Editing a minibinder against Darcynin 1

The target was Darcynin 1, from Bacteroidota.

Target sequence: MKKTYTILILYRATDLWLSLTREERADVFEKELAPLLNKFSKTLNVRLFDSEAFHAETSDFIIVETSELNDYYYFIEHLRDTSLFGKPYIVLNDIIMGLENGFKDFEENEA

Starting binder sequence: MTARERLAIVQRRAQIVRATGDIEDLEVIRRELKAIAEAVFDDDGDEDDDAYILREIAIERLNVDYLIRRARR

Predicted complex (target, then binder):
């Protein structure tokens, strides 16, 4: 059976992003990010977390849940080609991958 | 040669190339990483190992892209 992975994409905003107006930031999300989310919506469950209001200097993050690792990889490749990484408006801090309760599932399978 | 072994070789080369900043060498690294990812899609390997390899490749390609853009400015 295919595993469902939880993937955290941690990034930080650049000074270019911080200099944009709210309307300009919304435009970037609507024109570049939203189409990608829609393109992969059948296989990727994507949640976006805006931490700017809580952590002005810290990373923002995206949570992706999927059992289709290829589509996760292609999603990242498409993100590479956006202005988010191209200008850049964001810089990658880390990608963390995990299995929810994977420790528990491992023990049950060993038994 | 396994995909993980290919990745390790490319990652070690990338450390050297990052120190020099040579754009042509960075572009080679970027292409080699993509080739490894595509090979992973075609193999019937362990899914957790594939996840690890694809994560490493994604991070490295984004870092290489950043370095190439910075060098061209």
């Amino acid at each position: 059976m295919k595993k469902t992975y939880t993937i955290l994409i941690l990034y930080r905003a650049t000074d270019l992003w911080l200099s944009l107006t709210r309307e300009e930031r919304a435009d970037v999300f609507e024109k570049e990010l939203a189409p990608l989310l829609n393109k992969f919506s059948k296989t990727l469950n994507v949640r976006l977390f805006d931490s700017e209001a809580f952590h002005a200097e810290t990373s923002d993050f995206i949570i992706v849940e999927t059992s289709e690792l290829n589509d996760y990889y292609y999603f990242i490749e498409h993100l590479r080609d956006t202005s988010l990484f191209g200008k850049p408006y964001i810089v990658l801090n880390d990608i963390i991958m995990g299995l929810e309760n994977g420790f528990k599932d491992f023990e049950e399978n060993e038994a | 040669m396994t995909a993980r072994e290919r990745l390790a070789i490319v990652q070690r080369r990338a450390q050297i190339v990052r120190a020099t900043g040579d754009i042509e060498d960075l572009e080679v690294i970027r292409r080699e990483l993509k080739a490894i990812a595509e090979a992973v899609f075609d193999d019937d390997g362990d899914e957790d190992d594939d996840a690890y390899i694809l994560r490493e490749i994604a991070i490295e390609r984004l870092n290489v892209d950043y370095l190439i853009r910075r060098a061209r400015r």

All structures and outcomes described here were predicted by a model, and none was measured in an experiment.

The first variant, D50Q/A58Y, ranked far lower than the starting design. Both positions lay on binder helix 3, where D50 had only grazed target L69, and A58 had sat just within reach of target Y72, I76 and I95. The variant could not be placed reliably on the target. Tyrosine may have been too bulky for that space, but its effect could not be separated from that of D50Q.

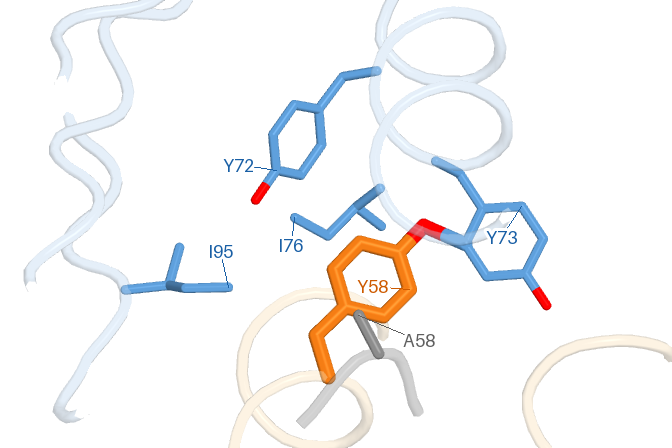
The A58Y edit near target Y72, Y73, I76 and I95, with the old side chain in gray, the new one in orange and target residues in blue. The close-ups each come from a single predicted structure, whose polar contacts are dashed; the text counts only contacts that most of the models share.

I59R, also on helix 3, weakened predicted binding. The isoleucine had rested against target I95, and with arginine the binding geometry became uncertain. A charged side chain was probably a poor partner for that hydrophobic strand residue.

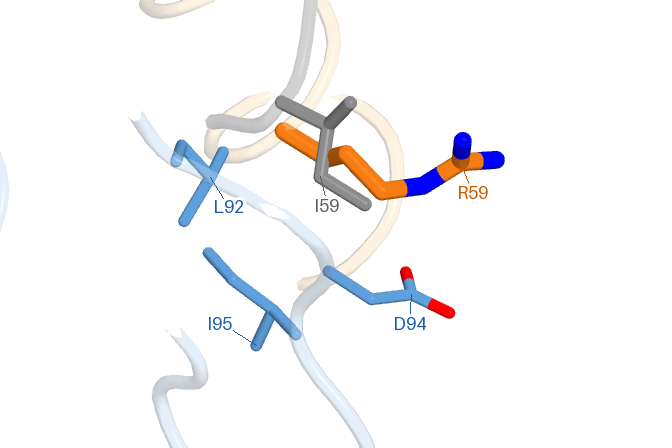
The I59R edit beside target L92, D94 and I95.

With F41Q/A51Y, predicted binding was much weaker. F41 on binder helix 2 had lain against target N70, Y73 and Y74, while A51 on helix 3 had nestled among target Y5, L69 and M97. No dependable arrangement emerged for the variant. Lost hydrophobic contact at 41, crowding at 51, or both could have been responsible.

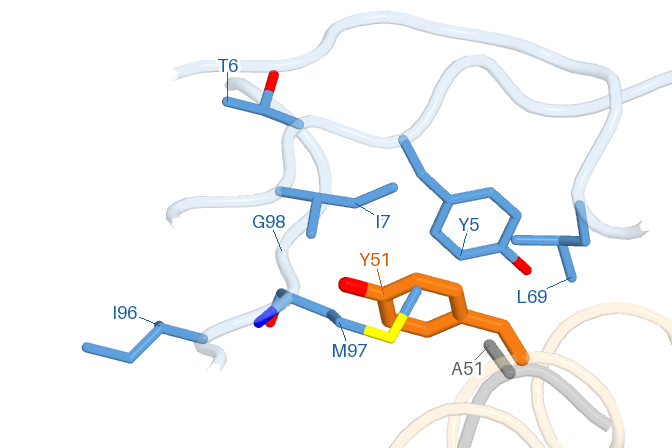
The A51Y edit, laid onto the starting design's pose, near target Y5, L69 and M97.

A37E/R61Q ranked far below the start. A37 on binder helix 2 had touched target Y73, and R61 on helix 3 had formed a salt bridge with target E77 while lying near the like charge of target R80. The new complex was too uncertain to read contacts from, and this variant alone could not assign the loss to either edit.

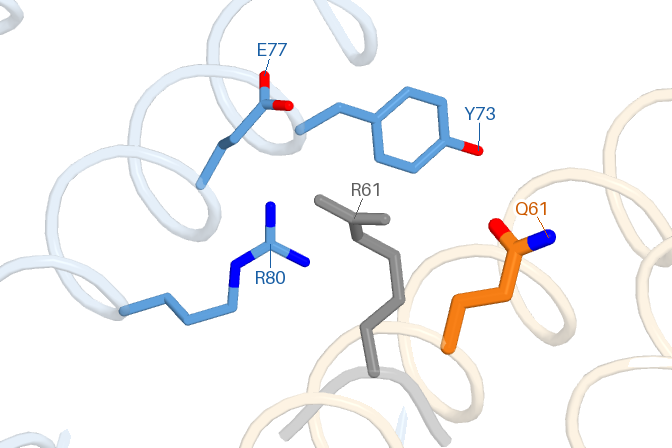
The R61Q edit with target Y73, E77 and R80.

R55A made predicted binding far weaker. From helix 3, the arginine had formed a salt bridge with target D94, hydrogen-bonded to the backbone of target I95 and lain across target I95 and M97. Alanine offered neither the charge nor the reach, which may explain why the model found no convincing placement.

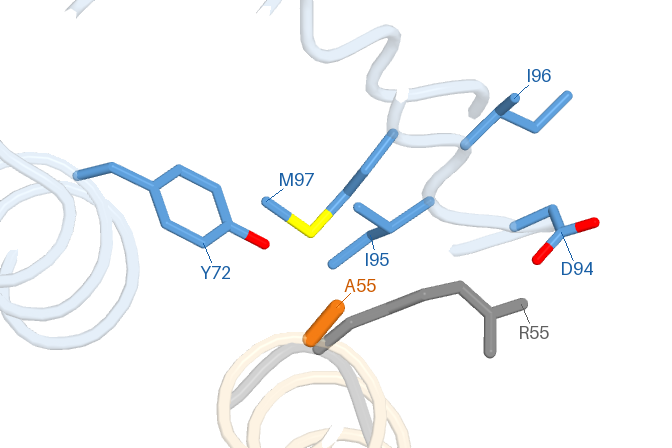
The R55A edit, superimposed on the starting design's pose, near target D94, I95 and M97.

E47P/L67A, both on helix 3, also ranked much lower. Binder E47 had hydrogen-bonded to the backbone of target K3 and leaned on target Y5, whereas binder L67 had made no lasting target contact. The variant's position on the target was unresolved. Proline might have distorted the helix, or the smaller residue at 67 might have loosened the binder's own fold.

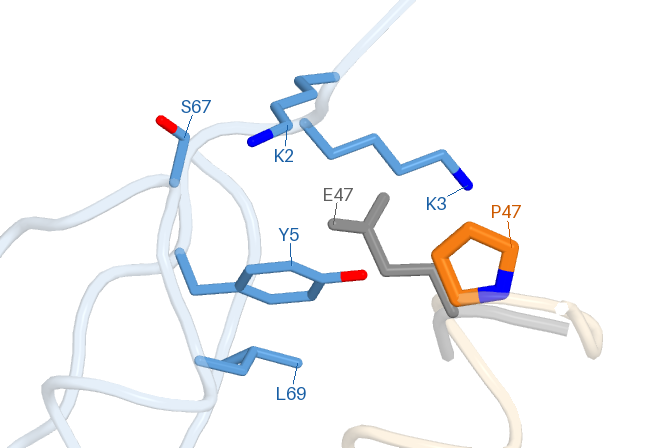
The E47P edit near target K3, Y5 and L69.

F41M gave far stronger predicted binding and replaced the starting design as the current lead. Methionine kept the contacts from helix 2 to target N70, Y73 and Y74 and added a backbone hydrogen bond to N70. Further away, binder D65 settled against target R80. A flexible hydrophobic chain plausibly fitted these tyrosines better than a rigid ring had.

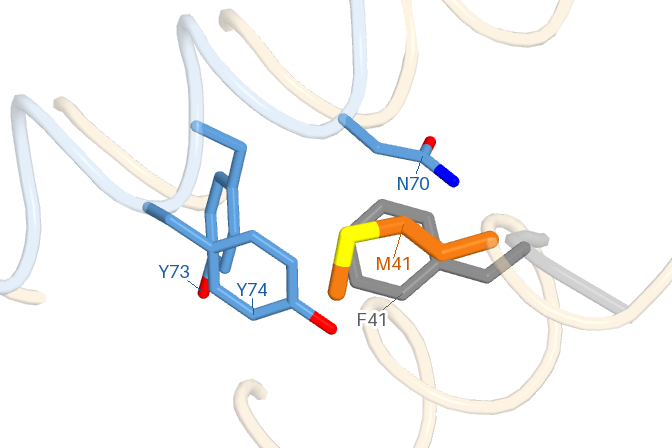
The F41M edit against target N70, Y73 and Y74.

R61Q, added alone to the current lead, ranked higher and was carried forward. Glutamine gave up the salt bridge to target E77, but hydrogen-bonded to target Y73 and R80 and lay against R80, probably with the benefit of removing a repulsion between arginines. Binder K34 now paired with E77, and binder R69 bonded to the backbone of R80. The gain came despite the loss of binder M41's hydrogen bond and of contacts from binder I57 and I59 to target Y73 and L92, respectively. In hindsight, A37E looked the likelier problem in A37E/R61Q, although that variant had lacked M41.

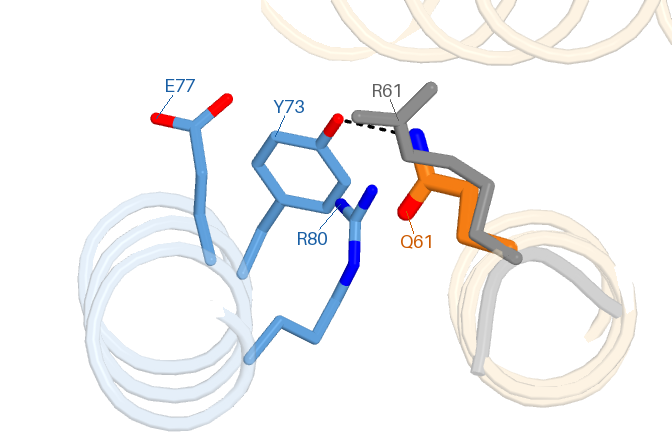
The R61Q edit among target Y73, E77 and R80.

A8E left predicted binding essentially unchanged and was not kept. The position lay on binder helix 1, where neither alanine nor glutamate made any persistent contact with the target.

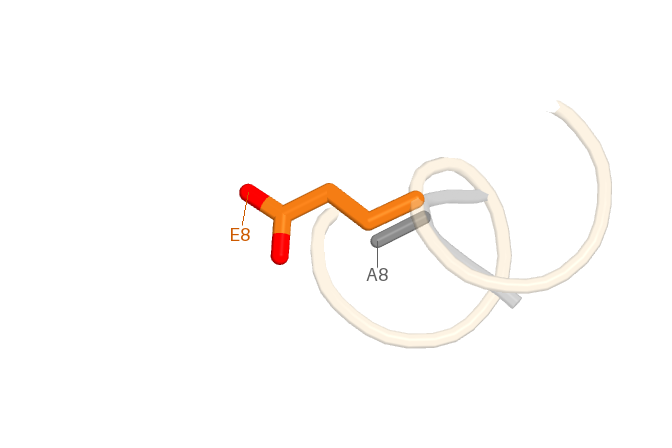
The A8E edit, with no target residue near enough to be drawn.

R55W ranked lower than the current lead. Tryptophan preserved the contacts with target I95 and M97, and even the hydrogen bond to the I95 backbone, but could not form the salt bridge to target D94. Hydrogen bonds from binder D48 and the E47 backbone to target Y5 also disappeared. A different bond from E47 to Y5, and new packing of binder L54 on target L69 and binder A58 on target I76, apparently did not compensate.

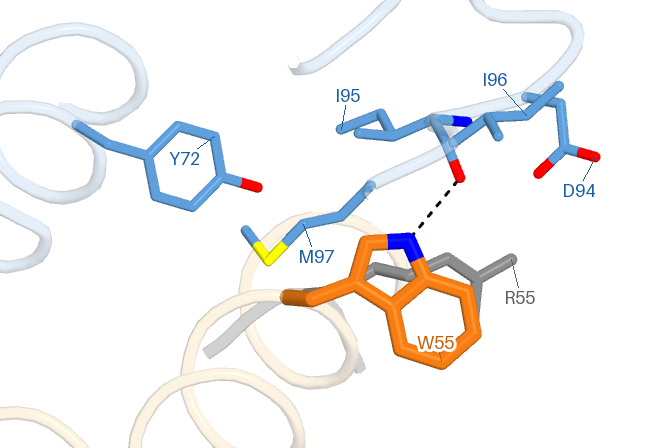
The R55W edit beside target D94, I95 and M97.

Predicted binding was weaker with Q61E. Glutamate kept the hydrogen bond to target Y73, lay against Y73 and target R80, and exchanged the hydrogen bond with R80 for a salt bridge. These contacts looked favorable and did not explain the drop.

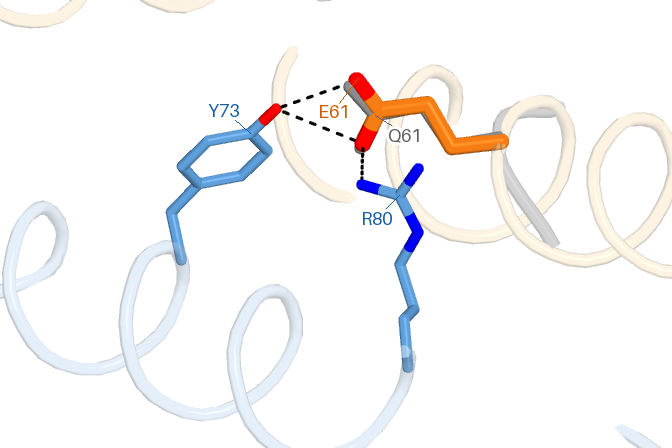
The Q61E edit with target Y73 and R80.

R55E ranked far lower. Glutamate still lay across target I95 and M97, with a hydrogen bond to the backbone of M97 in place of I95, but the salt bridge to target D94 was gone. Binder E47 and D48 also lost their backbone hydrogen bonds to target Y5. A negative charge seemed poorly suited to a strand carrying an aspartate.

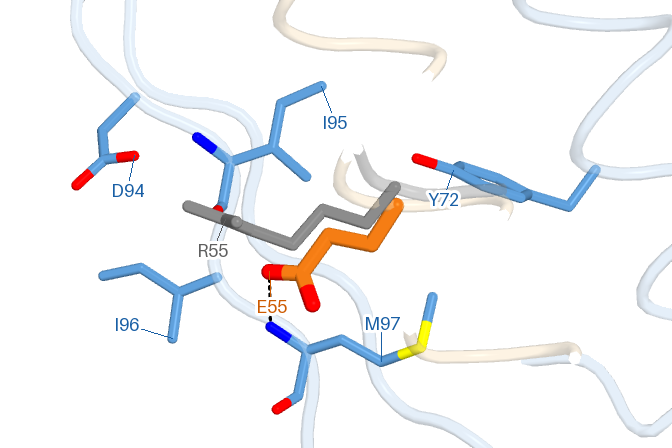
The R55E edit near target D94, I95 and M97.

K34E, on helix 2, greatly weakened predicted binding. The lysine's salt bridge with target E77 gave way to neighboring negative charges, and their repulsion was the likely cause. The lysine may have mattered all the more because binder position 61 no longer paired with E77. Elsewhere, binder Q61 gained packing against target Y73, and binder A51 lost touch with target M97.

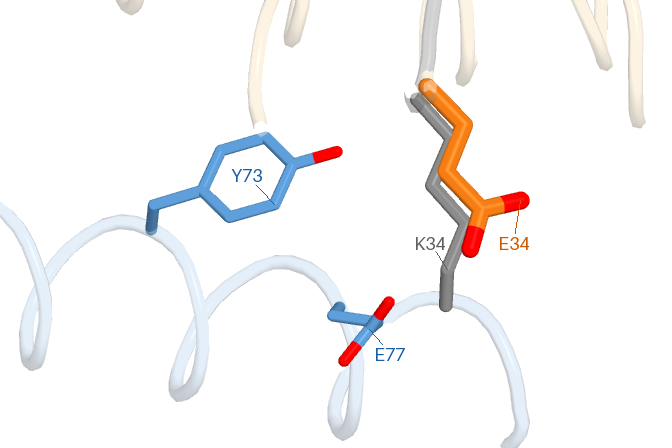
The K34E edit with target Y73 and E77.

A58N/R73Q ranked higher and became the current lead, retaining F41M and R61Q. Where alanine had scarcely reached the target, N58 hydrogen-bonded to target Y72 and fitted against Y72 and target I76. Binder R73, in the terminal loop, had only brushed target G86, K87 and P88, and Q73 made no stable contact. Here too, binder Q61 gained packing on target Y73 while binder A51 left target M97. The new contacts at 58 offered a plausible explanation, but neither edit was tried alone.

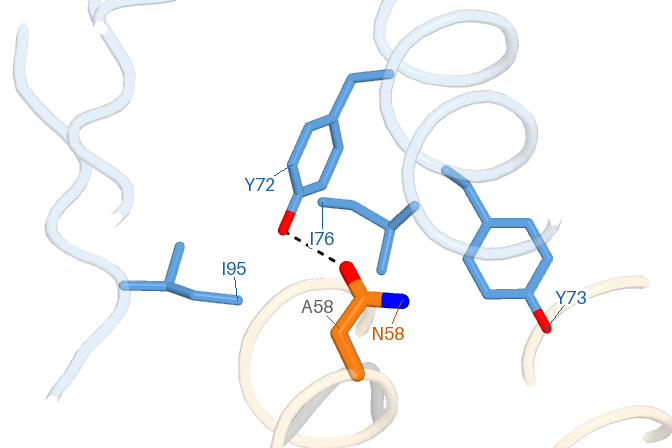
The A58N edit among target Y72, Y73, I76 and I95.

L62F, on helix 3, ranked about level with the current lead and was not adopted. Phenylalanine kept leucine's contacts with target R80, F85 and L92 and also reached target I76. Binder D65 gained packing on R80 but approached the like charge of target D81, and binder E47 lost its bond to the backbone of target K3. The gains and losses may have canceled.

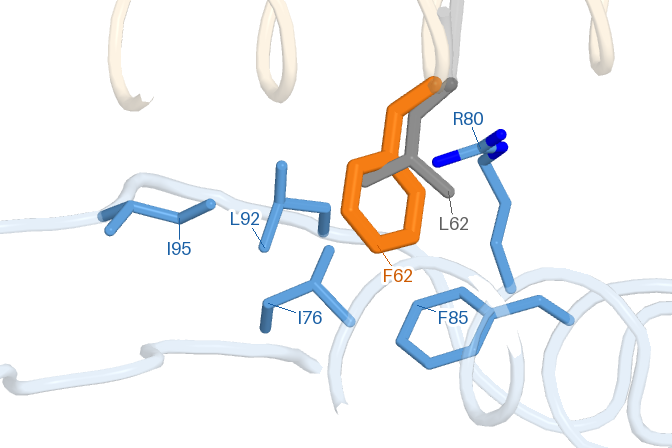
The L62F edit near target I76, R80, F85 and L92.

With R55L, predicted binding was far weaker. Leucine covered target I95, I96 and M97 but made neither the salt bridge to target D94 nor the bond to the I95 backbone. Although binder A51 regained target M97, binder E47 lost its bond to target K3, and binder D48 its backbone bond to target Y5. Hydrophobic contact alone appeared insufficient at 55.

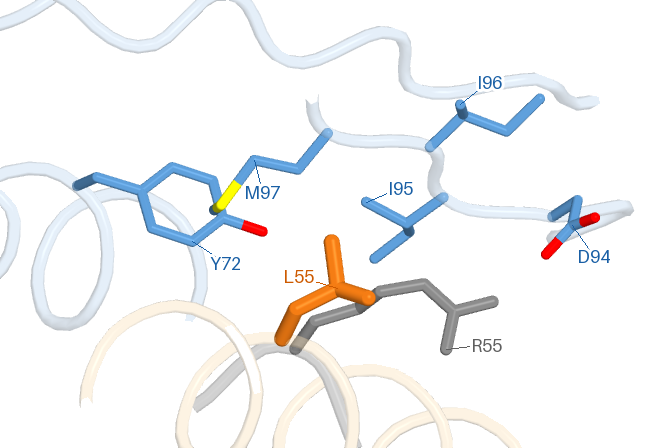
The R55L edit beside target D94, I95, I96 and M97.

A51E ranked much lower than the current lead. Glutamate touched target M97 as well as alanine's partners, target Y5 and L69, but nearby binder E47 lost its hold on target K3 and Y5. A larger, charged side chain in this mostly hydrophobic spot probably displaced that end of helix 3.

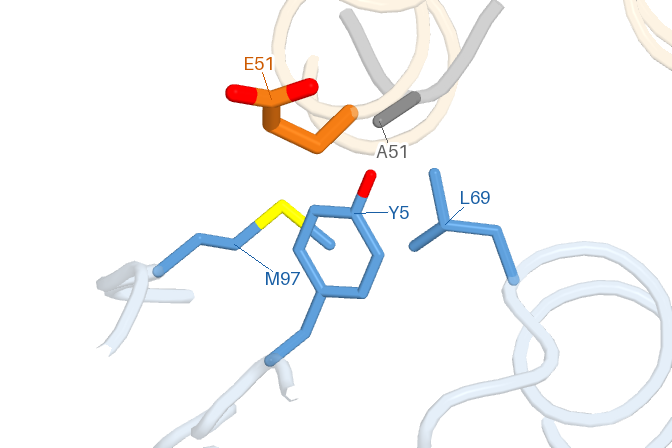
The A51E edit among target Y5, L69 and M97.

The best design overall carried F41M/A58N/R61Q/R73Q. It ranked far higher than the start, and its interface was predicted with confidence.

Final binder sequence: MTARERLAIVQRRAQIVRATGDIEDLEVIRRELKAIAEAVMDDDGDEDDDAYILREINIEQLNVDYLIRRARQ

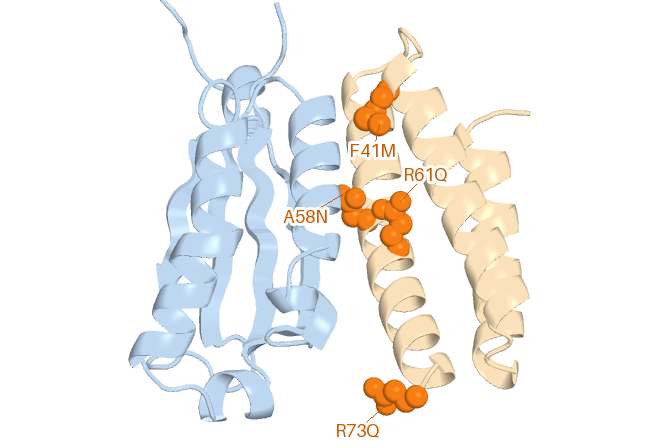
The whole final complex, with the target in pale blue, the binder in pale orange and the side chains that differ from the start as orange spheres.

The predictions favored a binder that met this target through helices 2 and 3, with positive charges facing target D94 and E77. Arginine at binder position 55 outranked every replacement tried, probably because it combined the D94 salt bridge with a hydrogen bond to the target backbone and hydrophobic contact. Lysine at 34 supplied the partner for E77. At 61, beside target R80, neutral glutamine was preferred to both arginine and glutamate.

Against the target's tyrosines, the predictions favored flexible, hydrophobic methionine at binder position 41 and small alanine at 51. Polar asparagine appeared to suit 58, though it was seen only alongside R73Q. Hydrophobic side chains suited 59 and 62, with leucine and phenylalanine about equal at 62. Binder E47 and D48 held target K3 and Y5, and several lower-ranked variants disturbed that patch. Binder D65 paired with target R80 and binder R69 bonded to the backbone of target F85, but neither was varied. The predictions argued against replacing R55, reversing the charge at 34 or placing the charged residues tried at 51, 59 and 61. Less certainly, since these came only in paired edits, they also disfavored tyrosine at 51 or 58, glutamate at 37 and proline at 47.